# Mutations at the interface of a minibinder and a four-helix bundle protein

An arginine near the N terminus of the target, a four-helix bundle protein from a Planctomycetota bacterium, presents its positive charge to the 92-residue minibinder examined here. Every structure and binding outcome below is a computational prediction, not a measurement.

Target sequence: MRFEELRVWQEARKLVRDVHVALKHLRNDAGLGDQMRRAAISVVSNIAEGNDRGTSREFRQFLIIARGSCGELRAQLYVASDLGYLDEGRFTELTTQASVLSKMLSAFIASLTKQ

Starting binder sequence: SDELDEELALDPEESKYLIKIIADSLIENENMEVVKELFDRLMKGVKKNKELFEKTKKEVYEMIDDLLKNHGDKKERVEEFKKYAEEYFKKN

Modelled complex:
């Protein structure tokens, strides 16, 4: 299956867009916004690379890395909120997306382990 | 395992979002093992909050009914998922 057809990849892509939009006007953030964007892109990139490696074992390894990046982003969202960089609505939206994406990655990893 | 469920608890907004993901995955022909794993993690994520658990159970059945009504072309997939969910709720 092509990675573009995977719902987990589509959801990760949506998260990249929503992170970018939420941080678009952020100033004087000590580089936190760039770190968050990189973490989100890492999720997308690892899902795609893992899929294209062609084996379930390799795919699982990349999905685990992607989940780690998703967790990194989730932690950074709390920091951004604490520092006043995100309003409550944006924080709730983004943490919900990141949390659910982490669950999706875990479900996919588990599905590959059973093979 | 049960220990993982306590580390990854869901709040009401997360549970609603995950239900939407499950619904979309049923329509979009996602691997049914992935869909079943998503359901398992949804229910484990709400189990420590009895009120949210019961609300989530109700919303899962409402989602199933909606899909059967509006997506007859996916009836067999939705009924396979329904059976899986019913067996889960019979045990829990």
């Amino acid at each position: 299956m092509r990675f573009e057809e995977l719902r987990v990849w589509q959801e990760a892509r949506k998260l990249v867009r929503d992170v970018h939009v939420a941080l678009k006007h952020l100033r004087n953030d000590a580089g936190l916004g760039d770190q968050m964007r990189r973490a989100a892109i890492s999720v997308v990139s690892n899902i795609a690379e893992g899929n294209d490696r062609g084996t379930s074992r390799e795919f699982r390894q990349f999905l685990i890395i992607a989940r780690g990046s998703c967790g990194e982003l989730r932690a950074q969202l709390y920091v951004a909120s604490d520092l006043g960089y995100l309003d409550e609505g944006r924080f709730t939206e983004l943490t919900t997306q990141a949390s659910v994406l982490s669950k999706m990655l875990s479900a996919f990893i588990a599905s590959l382990t059973k093979q | 395992s049960d220990e993982l469920d306590e580390e990854l608890a869901l709040d009401p907004e997360e549970s609603k979002y995950l239900i939407k993901i499950i619904a979309d995955s049923l329509i979009e022909n996602e691997n049914m093992e992935v869909v079943k794993e998503l359901f398992d993690r949804l229910m484990k994520g709400v189990k420590k909050n009895k009120e949210l658990f019961e609300k989530t159970k109700k919303e899962v059945y409402e989602m199933i009914d909606d899909l059967l009504k509006n997506h007859g072309d996916k009836k067999e997939r939705v009924e396979e998922f329904k059976k899986y969910a019913e067996e889960y709720f019979k045990k829990n």

This arginine, Arg7, initially forms salt bridges with Asp24 and Glu28 in binder helix 2. Binder helices 2 and 3 also cover a stretch of the target that includes Val100, Lys103, Met104 and Ala107. Each design mutates the binder and is compared with the reference, the best design up to that point.

Design 1. Leu8→Phe and Arg41→Tyr are made together. Leu8, in helix 1, grazes target Lys103, while Arg41, in helix 3, lies against target Ser106 and Ala107 and hydrogen-bonds to the Ser106 backbone. Predicted affinity decreases sharply. The binder shifts, with both rings against Lys103 and Tyr41 also bonding to its backbone and touching Met104 and Ala107. The added bulk may displace the binder, but neither mutation is isolated.

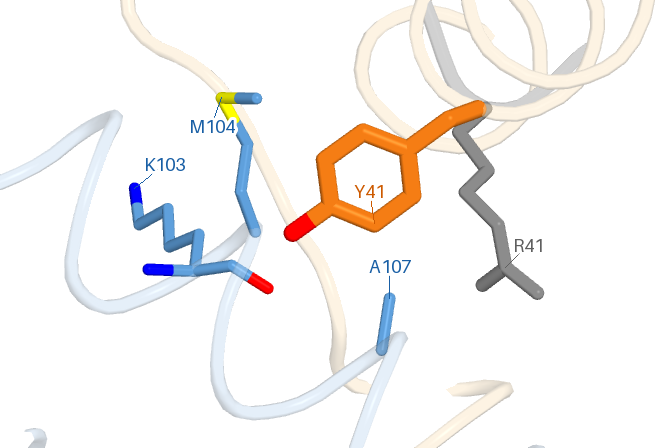
Arg41→Tyr near target Lys103, Met104 and Ala107, with the old binder laid onto the new pose, the old side chain gray, the new one orange and target residues blue. Here and below, any dashes link polar atoms that lie close in one sampled model; some don't hold up in repeat predictions, and the text doesn't count them.

Design 2. Glu14→Ser shortens a helix 2 residue that touches target Thr96 and hydrogen-bonds to Ser99. The change seems to hurt modelled binding badly. The pose shifts, and the serine only brushes target Ser111. It is probably too short to replace the glutamate's polar contact.

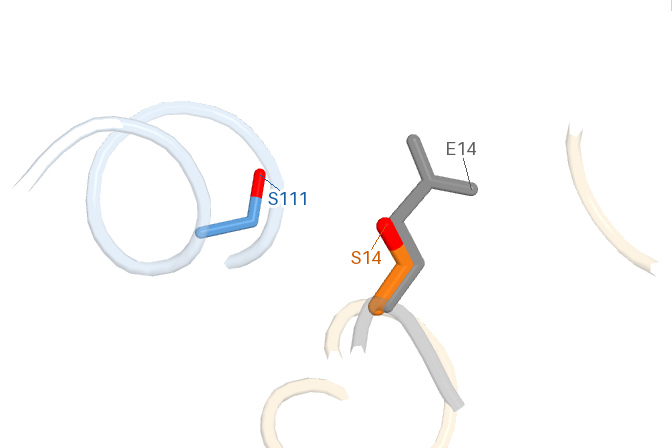
Glu14→Ser near target Ser111, with the old binder laid onto the new pose.

Design 3. Glu14→Lys and Glu28→Lys reverse the charges of the helix 2 partners of target Ser99 and Arg7, respectively. The predicted effect is strongly unfavorable, and no reliable binding mode emerges. Repulsion from target Lys103 and Arg7 is plausible, although the two contributions cannot be separated.

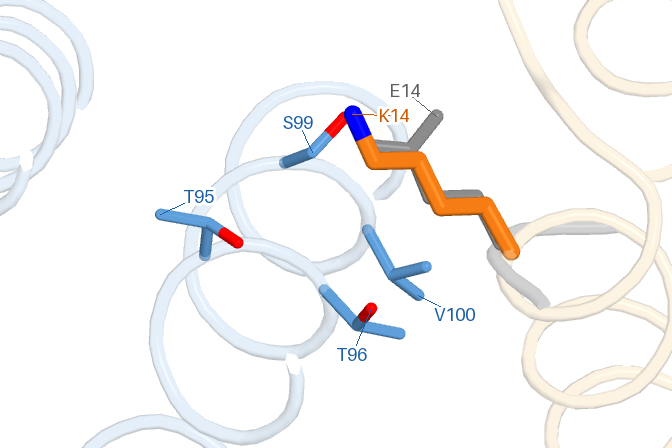
Glu14→Lys near target Thr95, Thr96, Ser99 and Val100, with the variant laid onto the earlier design's pose.

Design 4. Tyr17→Phe accompanies Glu37→Leu. Tyr17, in helix 2, rests against target Thr96, Gln97 and Val100 and hydrogen-bonds to Glu11. Glu37, in helix 3, touches target Ala107 and Ala110 and pairs with Lys114. Computed affinity falls steeply, and the binder cannot be placed with confidence. Losing the hydroxyl, the carboxylate or both could be responsible.

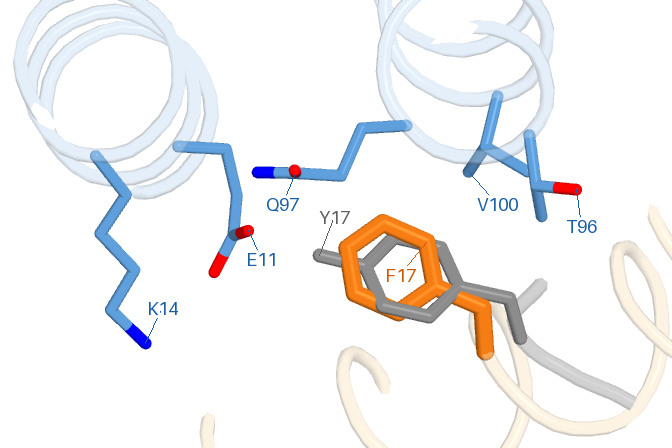
Tyr17→Phe near target Glu11, Lys14, Thr96, Gln97 and Val100.

Design 5. Val34→Gln replaces a helix 3 residue that contacts target Phe108. The change appears to help predicted binding, and this design becomes the reference. Gln34 hydrogen-bonds to the backbone of target Glu5 and Arg7, which a valine side chain cannot do. The binder shifts, bringing its Leu4 against target Ala110 and its Leu8 against Lys103 and Ala107. Binder Leu10 loosens from Lys103, and binder Lys20 leaves the like-charged Arg7. The new bonds probably anchor this arrangement.

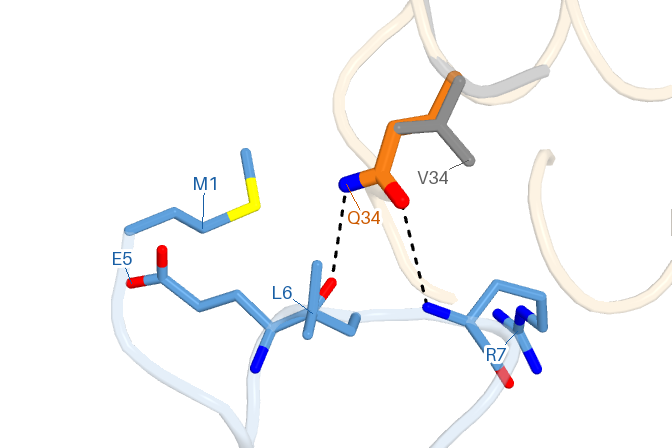
Val34→Gln near target Met1, Glu5, Leu6 and Arg7, with the old binder laid onto the new pose.

Design 6. Tyr17→Lys removes the ring that covers target Thr96, Gln97 and Val100, along with its hydrogen bond to Glu11. The modelled effect on binding is highly unfavorable. Lysine keeps only the Gln97 and Val100 contacts, suggesting that a flexible, charged chain is a poor substitute for a broad ring on this uncharged patch.

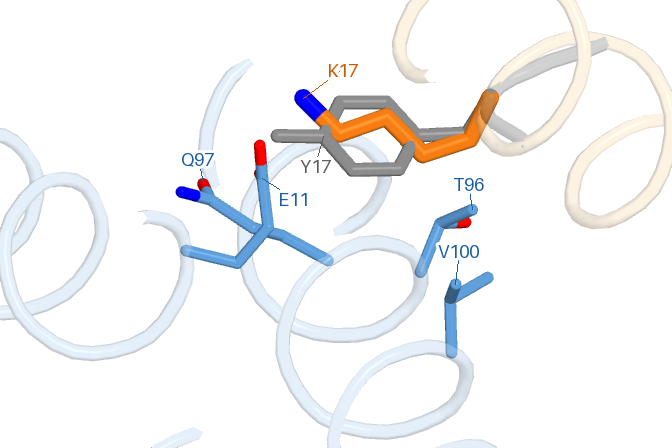
Tyr17→Lys near target Glu11, Thr96, Gln97 and Val100.

Design 7. Glu28→Trp exchanges a salt-bridge partner of target Arg7 for a large aromatic residue. Predicted affinity drops far below that of the reference. The binder adopts a different pose, with Trp28 hydrogen-bonded to target Asn51 and lying against Met1, Gly54, Thr55, Ser56 and Phe59. These contacts apparently do not compensate for the lost charge pair and original placement.

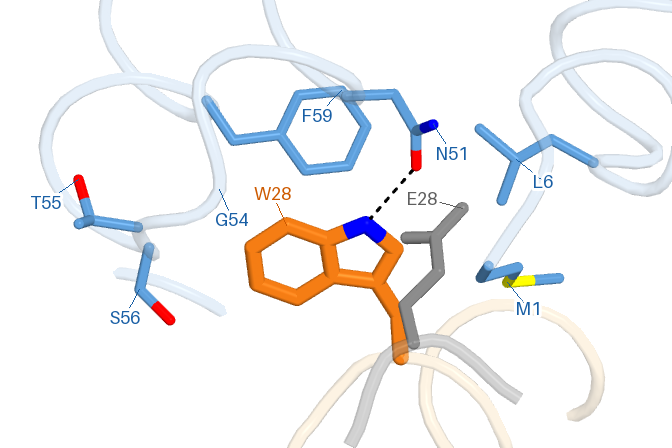
Glu28→Trp near target Met1, Leu6, Asn51, Gly54, Thr55, Ser56 and Phe59, with the old binder laid onto the new pose.

Design 8. Leu8→Met alters the helix 1 residue now seated against target Lys103 and Ala107. The change seems to hurt computed binding. Methionine retains only Lys103, and binder Leu4 loses target Ala110. Branched leucine may seat this helix better than a more flexible chain does.

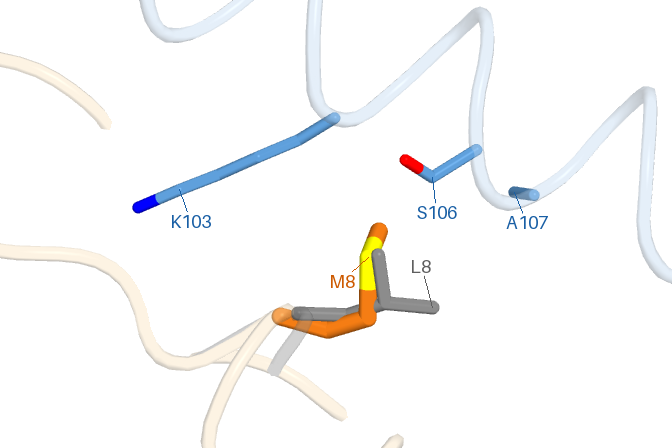
Leu8→Met near target Lys103, Ser106 and Ala107.

Design 9. Leu10→Glu places a charge in the binder loop after helix 1, where leucine only skims target Lys103. The predicted effect is unfavorable. The glutamate finds no stable partner, and the pose shifts, breaking the bond from the binder's Ala9 backbone to Lys103 and the contacts of Leu4 with target Ala110 and Leu8 with Ala107. The cost may come from disturbing the loop.

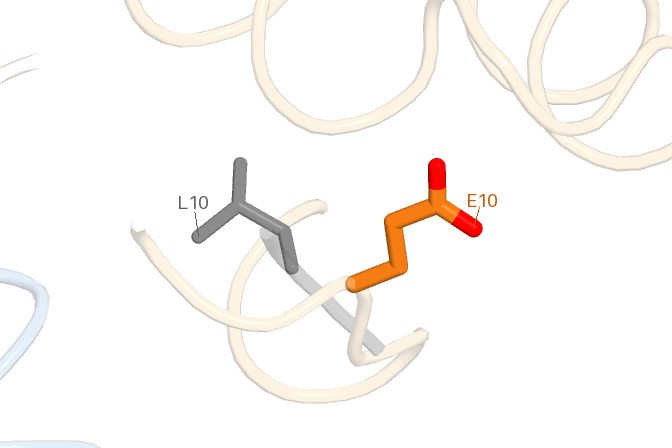
Leu10→Glu, with the old binder laid onto the new pose and no target residue close enough to be drawn.

Design 10. Ser25→Asp changes a helix 2 residue that hydrogen-bonds to target Arg7. Modelled affinity decreases. Asp25 forms a salt bridge with Arg7, but binder Ile21 loses contact with target Arg7 and Glu11, and binder Asp24 loses its bridge to target Lys14. The new charge pair seems to come at the expense of its neighbors.

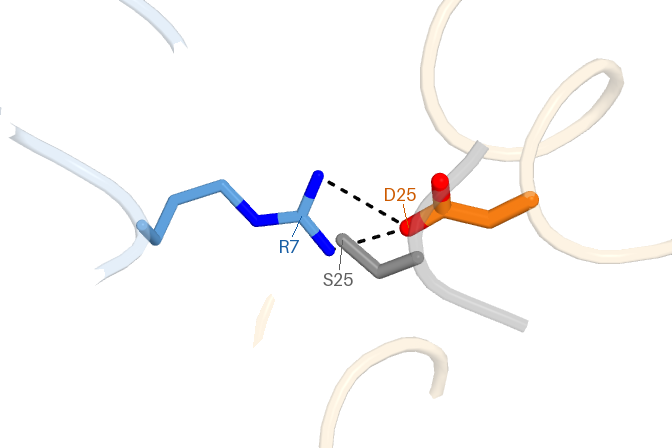
Ser25→Asp beside target Arg7.

Design 11. Ala9→Met is combined with Arg41→Glu. Ala9, in the loop, bonds to target Lys103 through its backbone, and Arg41 now touches Ala107. The pair appears to help predicted binding, and both mutations enter the reference. Met9 keeps the backbone bond, while Glu41 contacts target Met104 and hydrogen-bonds to its backbone. Binder Tyr17 loses its bond to target Glu11, so that bond seems dispensable here. Removing a positive charge near Lys103 may help, but neither mutation can be credited alone.

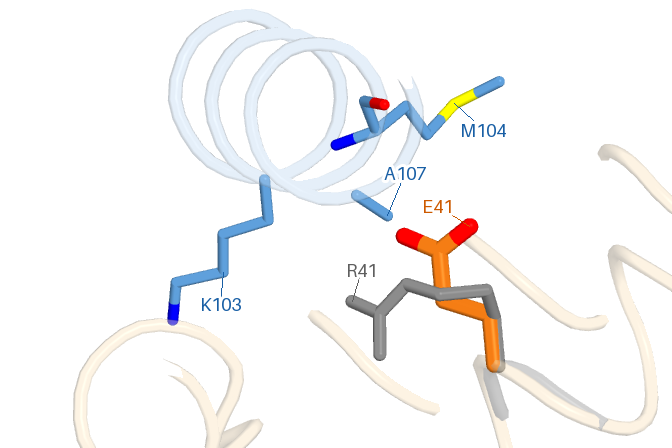
Arg41→Glu near target Lys103, Met104 and Ala107.

Design 12. Glu28→Leu puts an aliphatic residue in place of the carboxylate paired with target Arg7. The computed effect is strongly unfavorable. Leucine hardly reaches Arg7, and binder helix 1 loses the links from its Glu7 to target Arg67 and Ser106 and from Leu8 to Lys103. Together with the tryptophan result, this suggests that position 28 needs its negative charge.

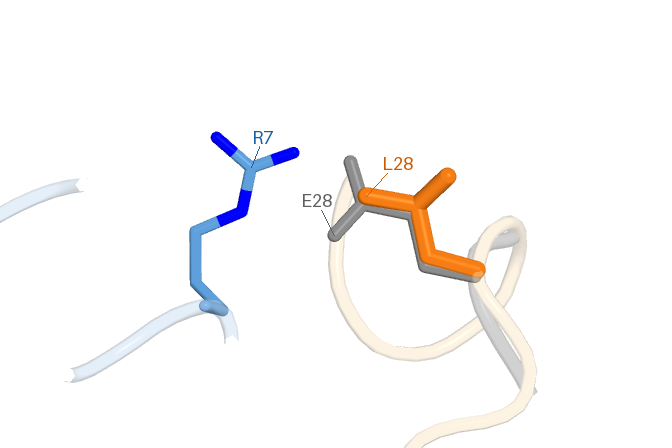
Glu28→Leu beside target Arg7, with the old binder laid onto the new pose.

Design 13. Glu41→Leu replaces the residue that touches target Met104 and bonds to its backbone. Predicted affinity increases, and the mutation is carried into the reference. Leu41 stays against Met104 without the hydrogen bond, while binder Leu8 loses target Ala107. A medium-sized nonpolar side chain probably suits the methionine better than a carboxylate, which is costly to remove from water.

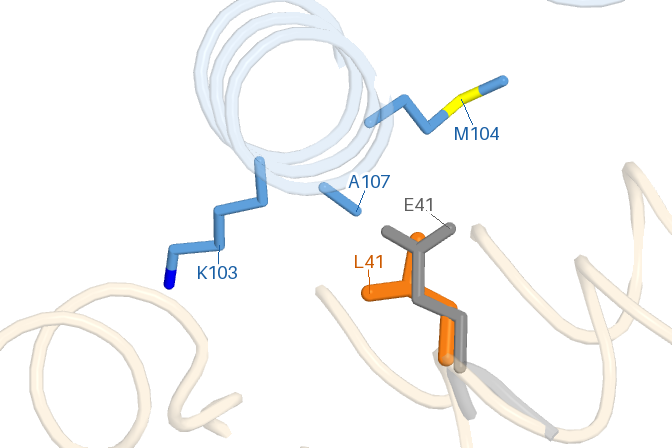
Glu41→Leu near target Lys103, Met104 and Ala107.

Design 14. Leu8→Ala trims the side chain lying along target Lys103. The change seems to hurt modelled binding. Alanine makes only marginal contact, and binder Glu7 again loses target Arg67 and Ser106. Leucine probably holds helix 1 in place by covering the hydrocarbon part of the lysine.

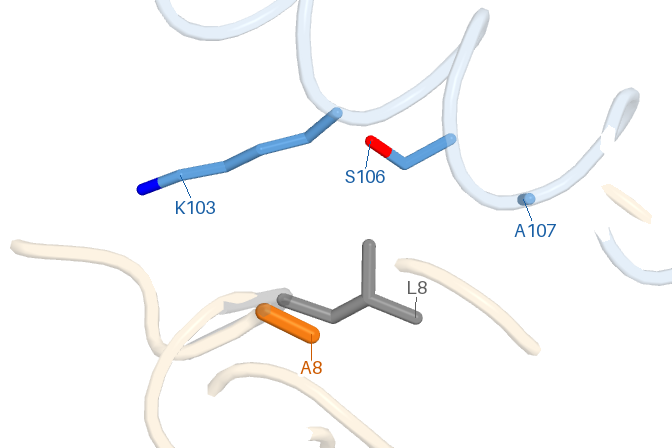
Leu8→Ala near target Lys103, Ser106 and Ala107.

Design 15. Ile21→Val shortens a helix 2 residue that contacts target Arg7 and Glu11. The predicted effect is essentially neutral, and the reference stands. Valine keeps both contacts, so the extra carbon appears to contribute little.

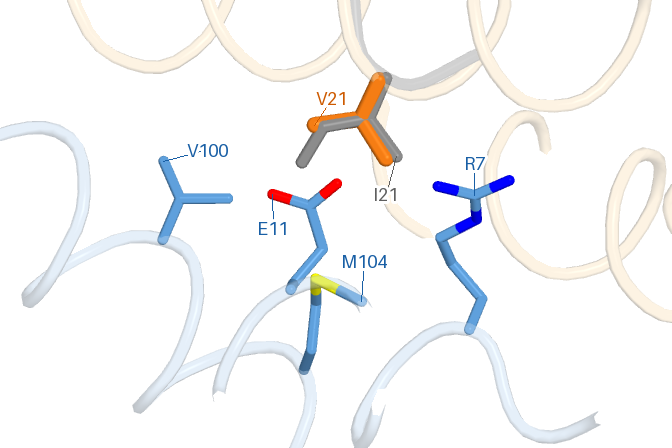
Ile21→Val near target Arg7, Glu11, Val100 and Met104.

Design 16. Glu30→His changes a residue in the loop between helices 2 and 3 that lies against target Arg7 and forms a salt bridge with it. Computed affinity is roughly maintained, and the mutation is not retained. Histidine hydrogen-bonds to Arg7 and also touches target Gln10, which may offset the lost charge pair.

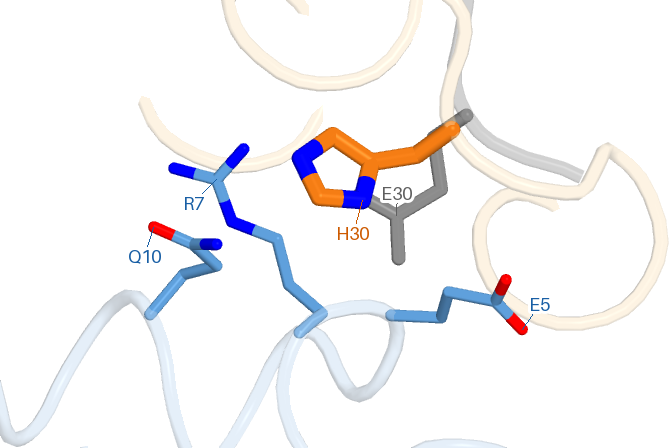
Glu30→His near target Glu5, Arg7 and Gln10.

Design 17. Leu38→Ile moves the branch point of a helix 3 side chain that touches target Arg7. The change seems to do little to predicted binding, and leucine stays. Isoleucine makes the same contact, suggesting that the exact shape matters little here.

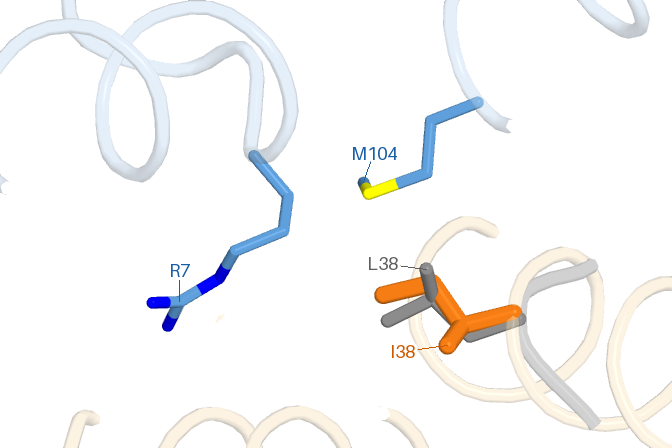
Leu38→Ile near target Arg7 and Met104.

Design 18. Leu10→Phe and Glu30→Leu alter two loop residues, the first in slight contact with target Lys103 and the second paired with Arg7. The modelled effect is about neutral, leaving the reference unchanged. Phe10 settles against Lys103, and Leu30 touches Arg7 without a salt bridge. Opposing effects could cancel, but the result agrees with the histidine design in suggesting that position 30 need not be charged.

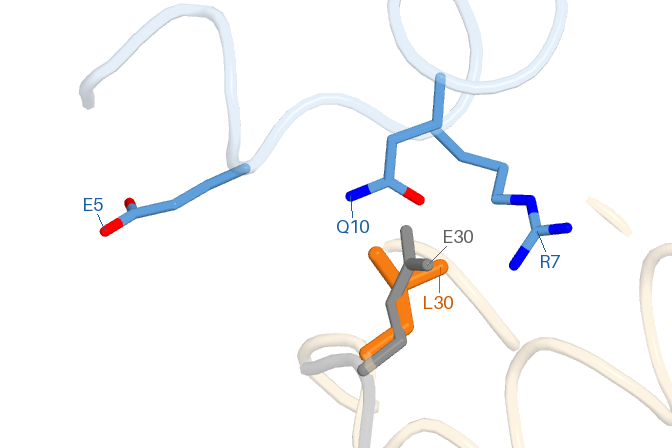
Glu30→Leu near target Glu5, Arg7 and Gln10.

The best design overall is design 13, which differs from the start by Ala9→Met, Val34→Gln and Arg41→Leu. It is predicted to bind far better than the starting binder, and its interface is modelled with confidence.

Final binder sequence: SDELDEELMLDPEESKYLIKIIADSLIENENMEQVKELFDLLMKGVKKNKELFEKTKKEVYEMIDDLLKNHGDKKERVEEFKKYAEEYFKKN

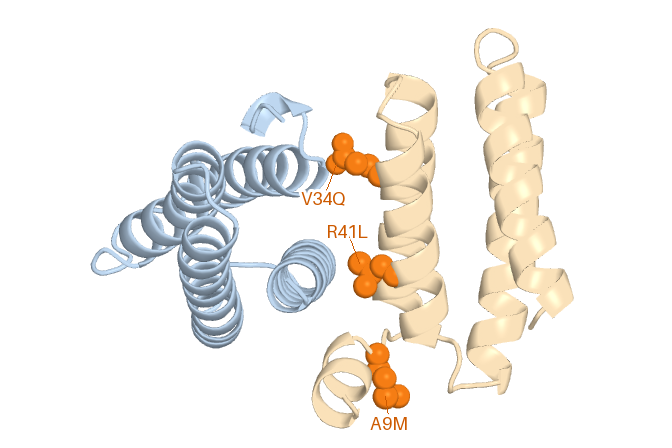
The whole final complex, with the target pale blue, the binder pale orange and the side chains that differ from the start shown as orange spheres.

The predictions favor a binder that surrounds target Arg7 with complementary groups: glutamate at binder position 28 for the salt bridge, serine at 25 for a hydrogen bond, and glutamine at 34 to reach the backbone of target Glu5 and Arg7. Nearby positions are more tolerant, accepting isoleucine or valine at 21, leucine or isoleucine at 38, and uncharged residues at 30.

On the other side of the site, they favor binder Glu14 engaging target Ser99 and Lys103, and the ring of binder Tyr17 over target Thr96, Gln97 and Val100. Leucine is preferred at position 8 against Lys103 and at 41 against Met104. Helix 1 is further tied down by binder Glu7, which reaches target Arg67 and Ser106, and by the bond from the adjoining backbone at position 9 to Lys103.

The models argue against replacing binder Glu14, Tyr17 or Glu28, shrinking Leu8 or making it more flexible, and adding acids at positions 10 or 25. A nearby positive charge on the target does not by itself justify another carboxylate, because a new salt bridge can cost the contacts around it.